The target was formate dehydrogenase subunit delta from Actinomycetota.

Target sequence: MSDPATLVRMVNQIAANVAHHPHDQAVAEITKHLRATWPLSMRVDLVAYVDGGGLDLTPLAADAAEQLRVGDAKP

Starting nanobody, numbered sequentially rather than by an antibody scheme: QVQLQESGGGLVQAGGSLRLSCAASGSTLSGYNVGWYRQAPGKEREFVAGINTDGRTVYADSVKGRFTISRDNDTVYLQMNSLKPEDTAVYYCAARESRRYSRYGSFSYWGQGTQVTVSS

In silico complex, binder last:
Amino acid sequence: MSDPATLVRMVNQIAANVAHHPHDQAVAEITKHLRATWPLSMRVDLVAYVDGGGLDLTPLAADAAEQLRVGDAKP
Amino acid sequence: QVQLQESGGGLVQAGGSLRLSCAASGSTLSGYNVGWYRQAPGKEREFVAGINTDGRTVYADSVKGRFTISRDNDTVYLQMNSLKPEDTAVYYCAARESRRYSRYGSFSYWGQGTQVTVSS
Repeated sequence: MSDPATLVRMVNQIAANVAHHPHDQAVAEITKHLRATWPLSMRVDLVAYVDGGGLDLTPLAADAAEQLRVGDAKP
Repeated sequence: QVQLQESGGGLVQAGGSLRLSCAASGSTLSGYNVGWYRQAPGKEREFVAGINTDGRTVYADSVKGRFTISRDNDTVYLQMNSLKPEDTAVYYCAARESRRYSRYGSFSYWGQGTQVTVSS
């Protein structure tokens, strides 16, 4: 499992870069970025961490991680 | 607003046990995902253990098999067994309302921390 502190720092920074956009747009942008640039193993690790709380994620980053979890379950 | 209070910290010899508690003063924790984090001097804060509203748990590799997180409606506990000097840190409780009970993500609430010191 990737180091949670590293994953959190990366996602929080990505979220900060788009935090001025409307919320639903920003969530979609973060999620799209993660799918395009992170290997599957890192996305799986982030999702597992968020499933246990992910309490050091910002609200926007946490919403994006939740969207990633739901979207990755689709066939 | 949720105000979190940790308790149960202290000084213990290596190999010993402590039980930390986290409670909310303005609400119950029943709708909250809750976790424990720790920070030793000069180090970054690190994840220790978490428990969601369904009771699912996640542990950092460094504490698996030694620490157990558990909950009731009002309180979240961290049972710490087989303590080592490297477990010495300030332990923080954090909580965030679960997405099952909120349309949007919310801020996490953090406690003030409780010191755990493990002597050799």

All structures and binding changes were computed, not measured, and reflect how a predictive model judged each variant's interface.

## Trial 1: Positions 96 and 105

With the starting nanobody as the template, mutating Arg96 to Asn and Gly105 to Ser in CDR3 was predicted to destabilize the complex severely. Arg96 had hydrogen-bonded to the backbone of target Gly54 and Leu57 and rested against Leu55, while the Gly105 backbone bonded to target Asp63. The variant could not be placed reliably. Asparagine probably lacked arginine's reach, although the two mutations were not separated.

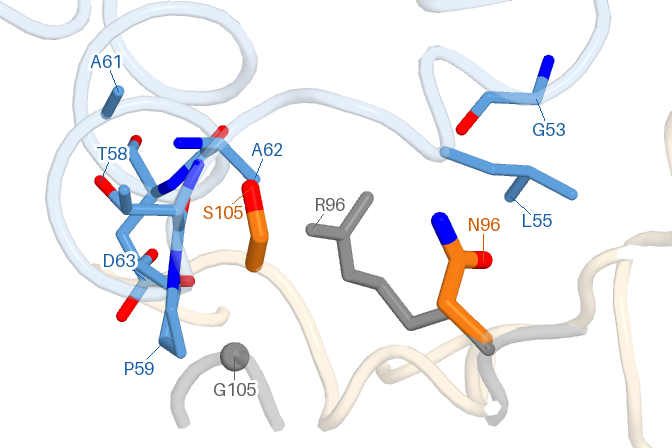
Arg96 to Asn and Gly105 to Ser overlaid on the template pose near target Gly53, Leu55 and Asp63, with old side chains gray, new ones orange and target residues blue. In every panel, a dashed line is a polar contact in that particular model; only those that persist from model to model count as bonds in the text.

## Trial 2: Position 56

Arg56 to Ser, in CDR2, was strongly disfavored by the calculation. The arginine had lain against target Asp51 and formed a salt bridge with it. Serine, short and uncharged, could not supply that pairing, which may explain why no dependable binding mode emerged.

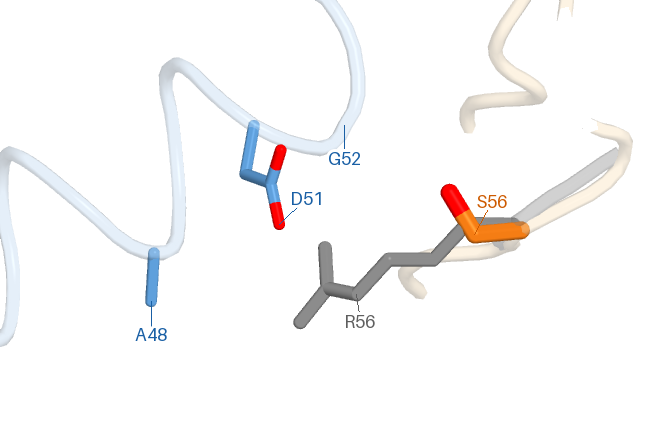
Arg56 to Ser overlaid on the template pose near target Ala48, Asp51 and Gly52.

## Trial 3: Positions 96 and 104

Predicted affinity decreased sharply on mutating Arg96 to Ser and Tyr104 to Met. The pair removed both the arginine that bonded to the target's loop and the CDR3 ring that touched target His23, leaving the binder's placement uncertain. Arg96 was the suspect shared with trial 1, but methionine may also have contributed.

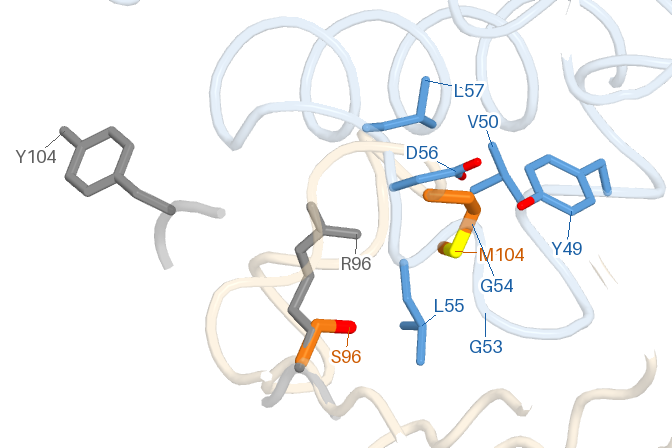
Arg96 to Ser and Tyr104 to Met overlaid on the template pose, with target Tyr49, Val50 and Gly53 through Leu57.

## Trial 4: Position 108

Ser108 to Asp, in CDR3, was expected to reduce affinity greatly. Serine had hydrogen-bonded to the backbone of target Leu55, and the variant had no well-defined pose. Aspartate is larger and negatively charged, and either property could have been unwelcome so close to the target's main chain.

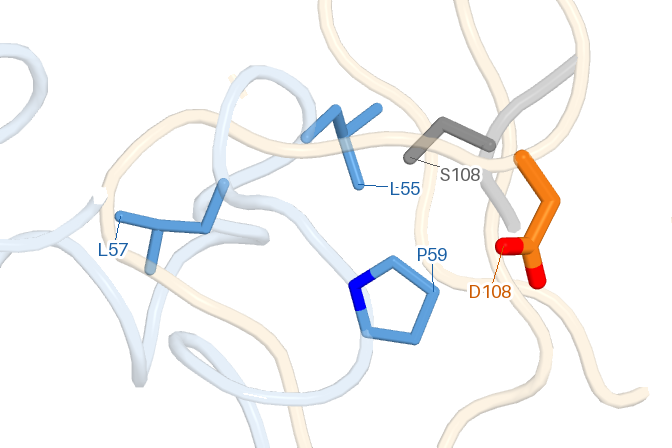
Ser108 to Asp overlaid on the template pose near target Leu55, Leu57 and Pro59.

## Trial 5: Position 104

Tyr104 to Phe left predicted affinity essentially unchanged. Tyrosine had contacted target His23, whereas phenylalanine only grazed target Asp63. Neither the hydroxyl nor the His23 contact seemed important in this template.

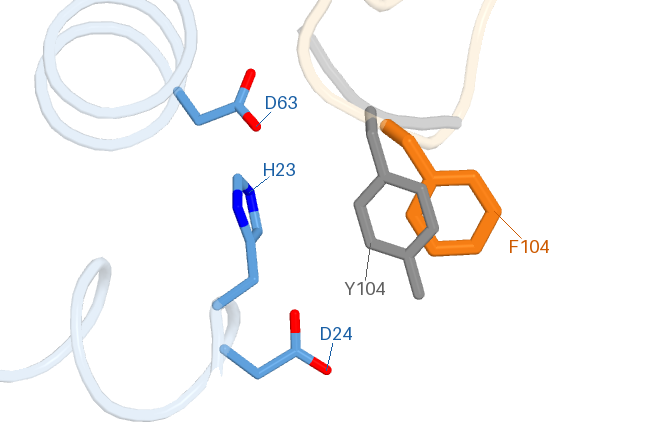
Tyr104 to Phe with target His23, Asp24 and Asp63.

## Trial 6: Position 104

The calculation was similarly indifferent to Tyr104 to Trp. The larger ring also gave up target His23 for a glancing contact with Asp63. The position apparently had room for different aromatic side chains without rewarding extra size.

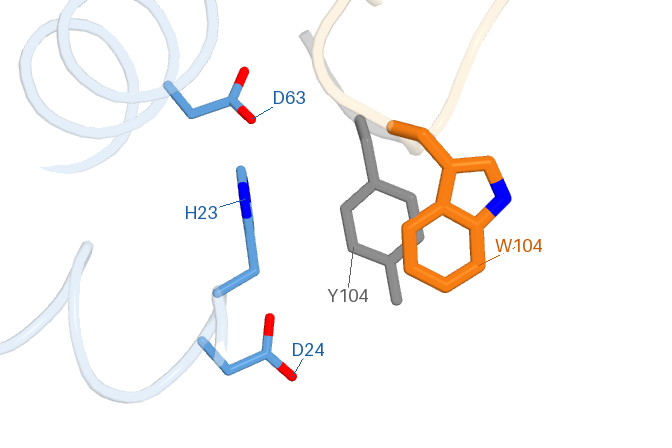
Tyr104 to Trp with target His23, Asp24 and Asp63.

## Trial 7: Positions 105 and 107

Gly105 to Tyr and Phe107 to Lys, both in CDR3, were together predicted to stabilize the complex. Tyr105 kept the backbone hydrogen bond to target Asp63, laid its ring against Ala62 and Asp63, and hydrogen-bonded to Glu66. Binder Tyr104 also gained a hydrogen bond to target Asp24, while Lys107 retained little of phenylalanine's contact with target Pro59. Fuller coverage of the target helix was a plausible explanation, though neither mutation was tested alone. This variant became the template.

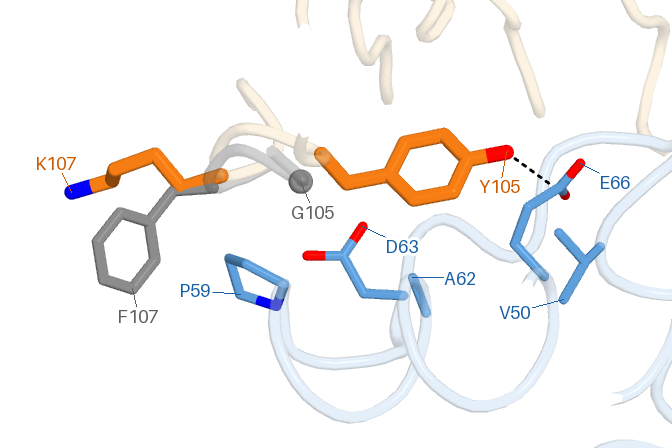
Gly105 to Tyr and Phe107 to Lys with target Val50, Pro59, Ala62, Asp63 and Glu66.

## Trial 8: Position 50

Predicted affinity increased with Gly50 to Tyr in CDR2. The binder's glycine had scarcely reached target Gly52, but the new ring covered both Gly52 and Gly53. Having no side chains, these target glycines exposed backbone that probably suited a flat ring.

Elsewhere, binder Glu44 met target Ala5, binder Arg56 hydrogen-bonded to the backbone of target Asp51, and binder Arg99 formed a salt bridge with target Glu66. Framework Tyr37 lost its hydrogen bonds to target Tyr49 and Asp56. The mutation was carried forward in the new template.

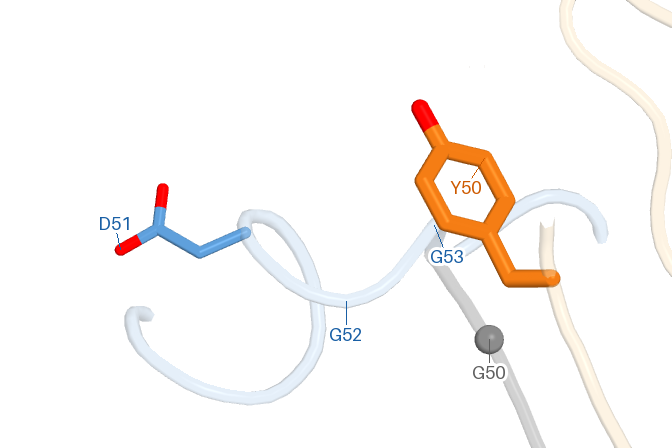
Gly50 to Tyr with target Asp51, Gly52 and Gly53.

## Trial 9: Position 108

Ser108 to Gln was predicted to destabilize the complex greatly. No reliable pose remained to show a replacement for serine's hydrogen bond to the backbone of target Leu55. Since neutral glutamine fared as poorly as aspartate had, size or bonding geometry seemed a better explanation than charge alone.

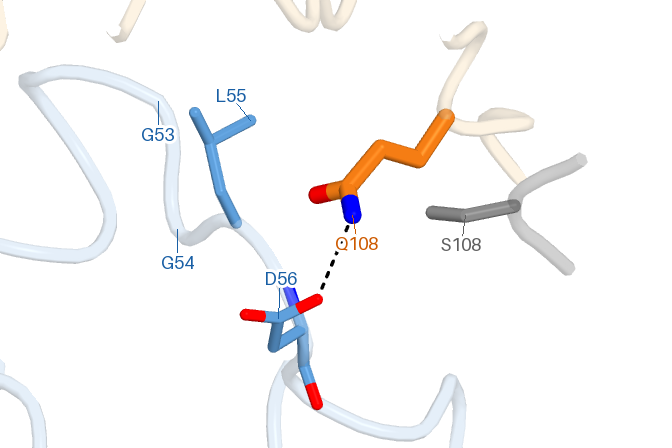
Ser108 to Gln with target Gly53, Gly54, Leu55 and Asp56.

## Trial 10: Positions 50 and 58

The calculation strongly disfavored the CDR2 pair Tyr50 to Leu and Val58 to Glu. Leu50 still covered target Gly52 and Gly53 and additionally reached Leu55, while Glu58 touched Gly52 as valine had. These contacts did not explain the result. Losing the flat ring, or bringing a carboxylate toward target Asp51, might have been responsible.

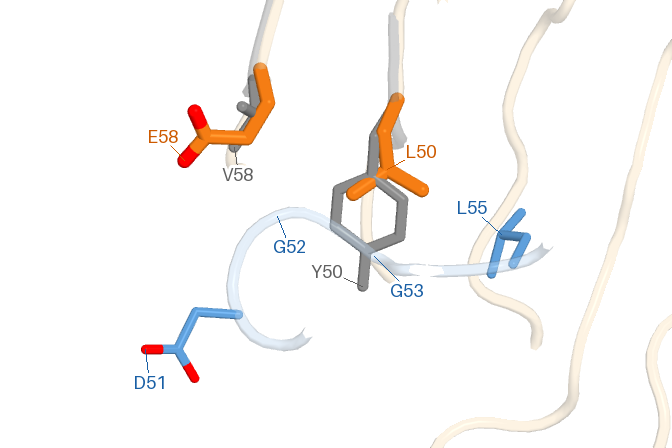
Tyr50 to Leu and Val58 to Glu with target Asp51, Gly52, Gly53 and Leu55.

## Trial 11: Positions 104 and 106

Tyr104 to Lys combined with Ser106 to Ile was expected to reduce affinity substantially. Lys104 formed a salt bridge with target Asp24 but abandoned tyrosine's contacts with His23 and Asp63. Ile106, like serine, remained marginal to the interface. Binder Tyr105 lost target Val50 and Ala62 and met His23 instead, and binder Arg99 switched from target Glu66 to Asp63. The new salt bridges apparently did not compensate for this CDR3 rearrangement, which either mutation could have caused.

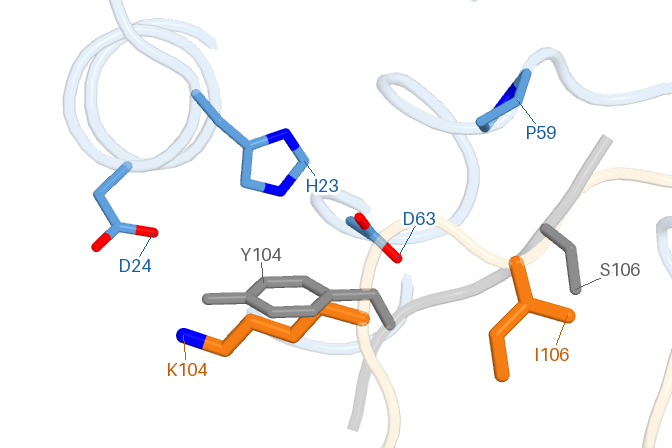
Tyr104 to Lys and Ser106 to Ile with target His23, Asp24, Pro59 and Asp63.

## Trial 12: Position 50

Tyr50 to Phe made no appreciable difference to predicted affinity. Phenylalanine preserved the contacts with target Gly52 and Gly53 and added one with Leu55. The benefit in trial 8 therefore seemed to come from the ring rather than its hydroxyl. The template kept tyrosine.

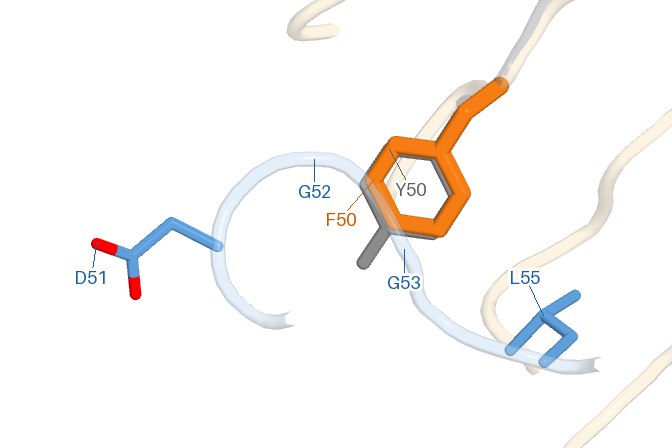
Tyr50 to Phe with target Asp51, Gly52, Gly53 and Leu55.

## Trial 13: Position 107

Lys107 to Glu was neutral in the calculation. Glutamate sat more fully against target Pro59, which lysine had only brushed. Tolerance of a charge reversal suggested that this side chain contributed little electrostatically, and lysine was retained.

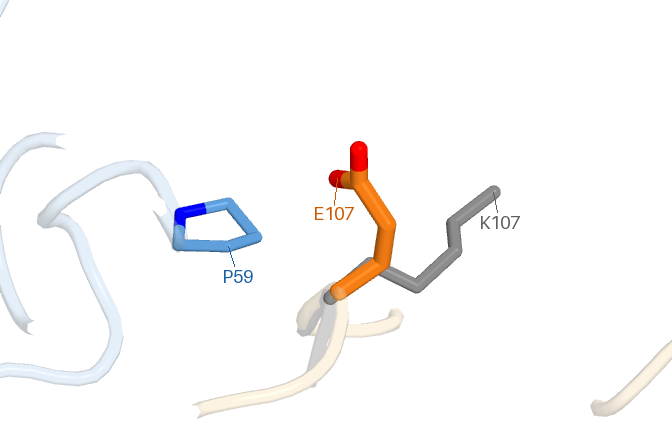
Lys107 to Glu beside target Pro59.

## Trial 14: Positions 95 and 106

Mutating Ala95 to Leu and Ser106 to Phe in CDR3 brought a large decrease in predicted affinity. The original residues had only skimmed target Leu55 and Pro59, respectively, so lost contacts hardly explained why the variant could not be placed with confidence. Added bulk at either position may have distorted the binder's loop.

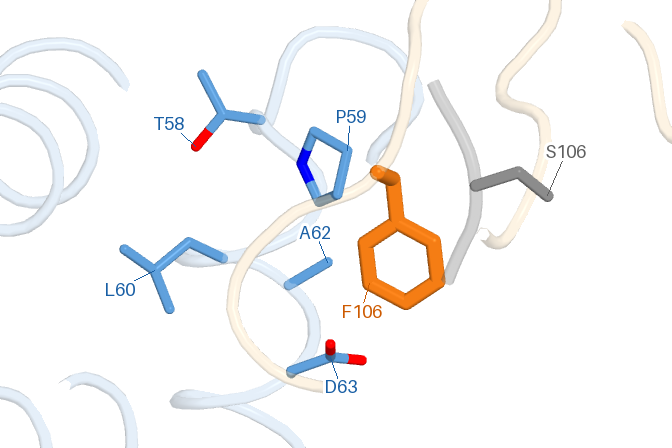
Ser106 to Phe overlaid on the template pose near target Thr58, Pro59, Leu60 and Asp63.

## Trial 15: Positions 96 and 103

Arg96 to Asp with Arg103 to Ser was heavily disfavored by the calculation. In this template, Arg96 hydrogen-bonded to the backbone of target Gly53 and Gly54 and lay against Leu55, whereas Arg103 had only slight contact with target Asp24 and Asp63. The variant's pose was unresolved. Aspartate could not donate arginine's hydrogen bonds, and both mutations removed positive charge facing an acidic surface.

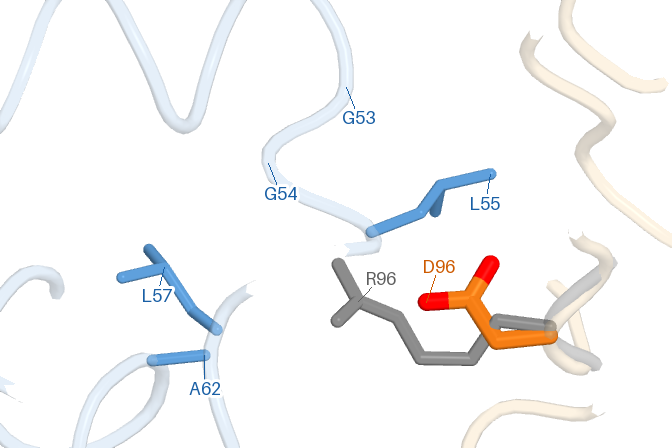
Arg96 to Asp overlaid on the template pose near target Gly53, Gly54, Leu55 and Leu57.

## Trial 16: Positions 50 and 105

Tyr50 to Met and Tyr105 to Arg were jointly predicted to cause a major destabilization. Met50 maintained contact with target Gly52 and Gly53. Arg105 kept the backbone bond to target Asp63, added a salt bridge to it, touched Pro59 and bonded to the Ala62 backbone, but lost target Val50 and Glu66. Flexible chains may have fitted less well than rigid rings, though the cost could not be assigned to either position.

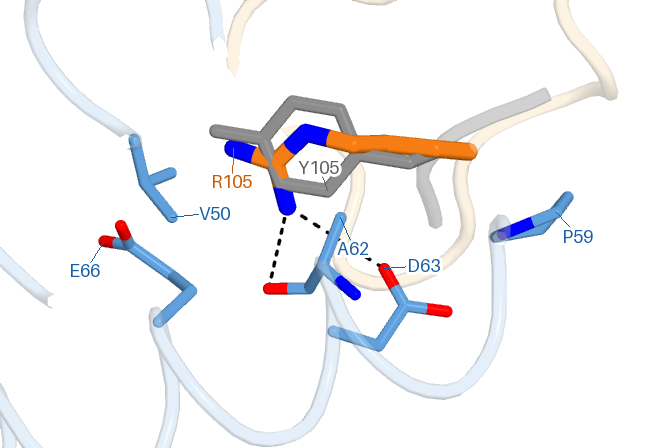
Tyr105 to Arg with target Val50, Pro59, Ala62, Asp63 and Glu66.

## Trial 17: Position 96

Arg96 to Leu alone was expected to reduce affinity drastically. Leucine offered a nonpolar surface for target Leu55 but no side-chain donors for the backbone of Gly53 and Gly54, and no trustworthy pose was found. This isolated the importance of Arg96 and suggested, consistently with the Asn, Ser and Asp variants, a need for its long reach and positively charged, hydrogen-bonding tip.

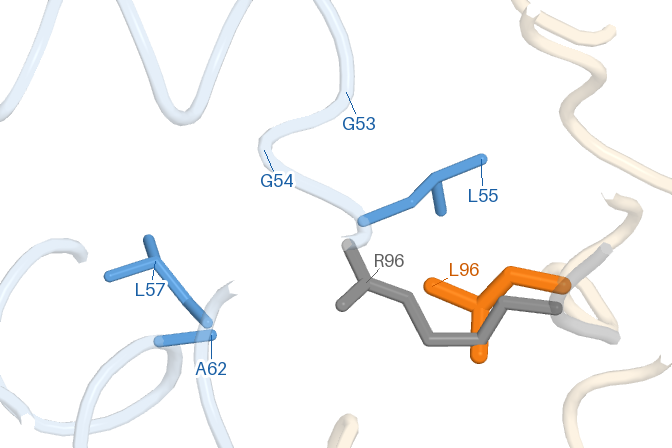
Arg96 to Leu overlaid on the template pose near target Gly53, Gly54, Leu55 and Leu57.

## Trial 18: Positions 99 and 105

Predicted affinity decreased when Arg99 to Gln was paired with Tyr105 to Met in CDR3. Gln99 made no lasting target contact, forfeiting the salt bridge to Glu66. Met105 held target Ala62 and Asp63 and reached Pro59, but lost Val50 and the hydrogen bond to Glu66. Releasing target Glu66 from both partners was a likely cause, although their shares were unknown.

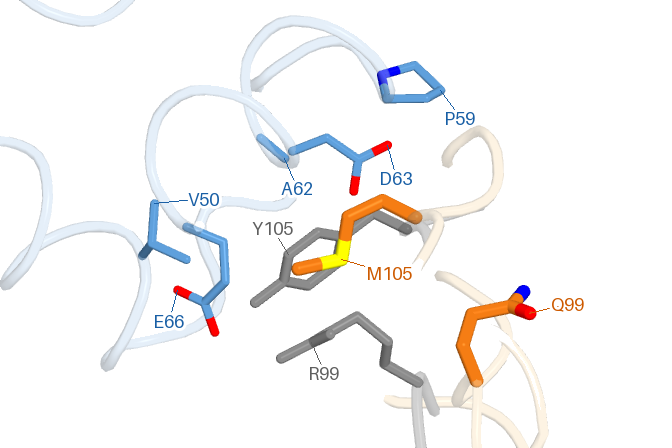
Arg99 to Gln and Tyr105 to Met with target Val50, Pro59, Ala62, Asp63 and Glu66.

## The resulting design

The best design was the template from trial 8, carrying Gly50 to Tyr, Gly105 to Tyr and Phe107 to Lys. Its interface was modelled with confidence, and its predicted affinity was far above that of the starting nanobody.

Final sequence: QVQLQESGGGLVQAGGSLRLSCAASGSTLSGYNVGWYRQAPGKEREFVAYINTDGRTVYADSVKGRFTISRDNDTVYLQMNSLKPEDTAVYYCAARESRRYSRYYSKSYWGQGTQVTVSS

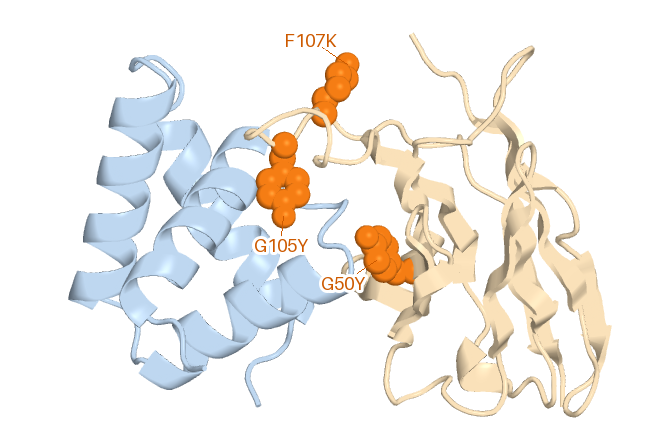
The final complex, with the target pale blue, the binder pale orange and side chains that differ from the start as orange spheres.

## What the predictions favored

The predictions favored a binder that gripped the target's loop from Gly53 to Asp56, using arginine at binder position 96 and serine at 108 to bond to its backbone. Binder Tyr37, Ala94 and Trp110 supported this grip, and Glu44 and Phe47 met target Arg9 and Tyr49, but these positions were never varied. An aromatic ring at binder position 50, either Tyr or Phe, suited target Gly52 and Gly53, with binder Arg56 beside target Asp51.

Along the target helix bearing Ala62, Asp63 and Glu66, the favored combination was binder Tyr105 with Arg99, although the evidence came from paired mutations. Binder position 104 accepted all three aromatics tested in the starting design, and 107 accepted either charge.

The clearest changes to avoid were replacing Arg96, shortening Arg56 to serine and enlarging Ser108. Paired mutations also argued, less decisively, against bulk at binder positions 95 and 106, an acid at 58, and nonaromatic replacements for the tyrosines at 50, 104 and 105, even when these created a salt bridge.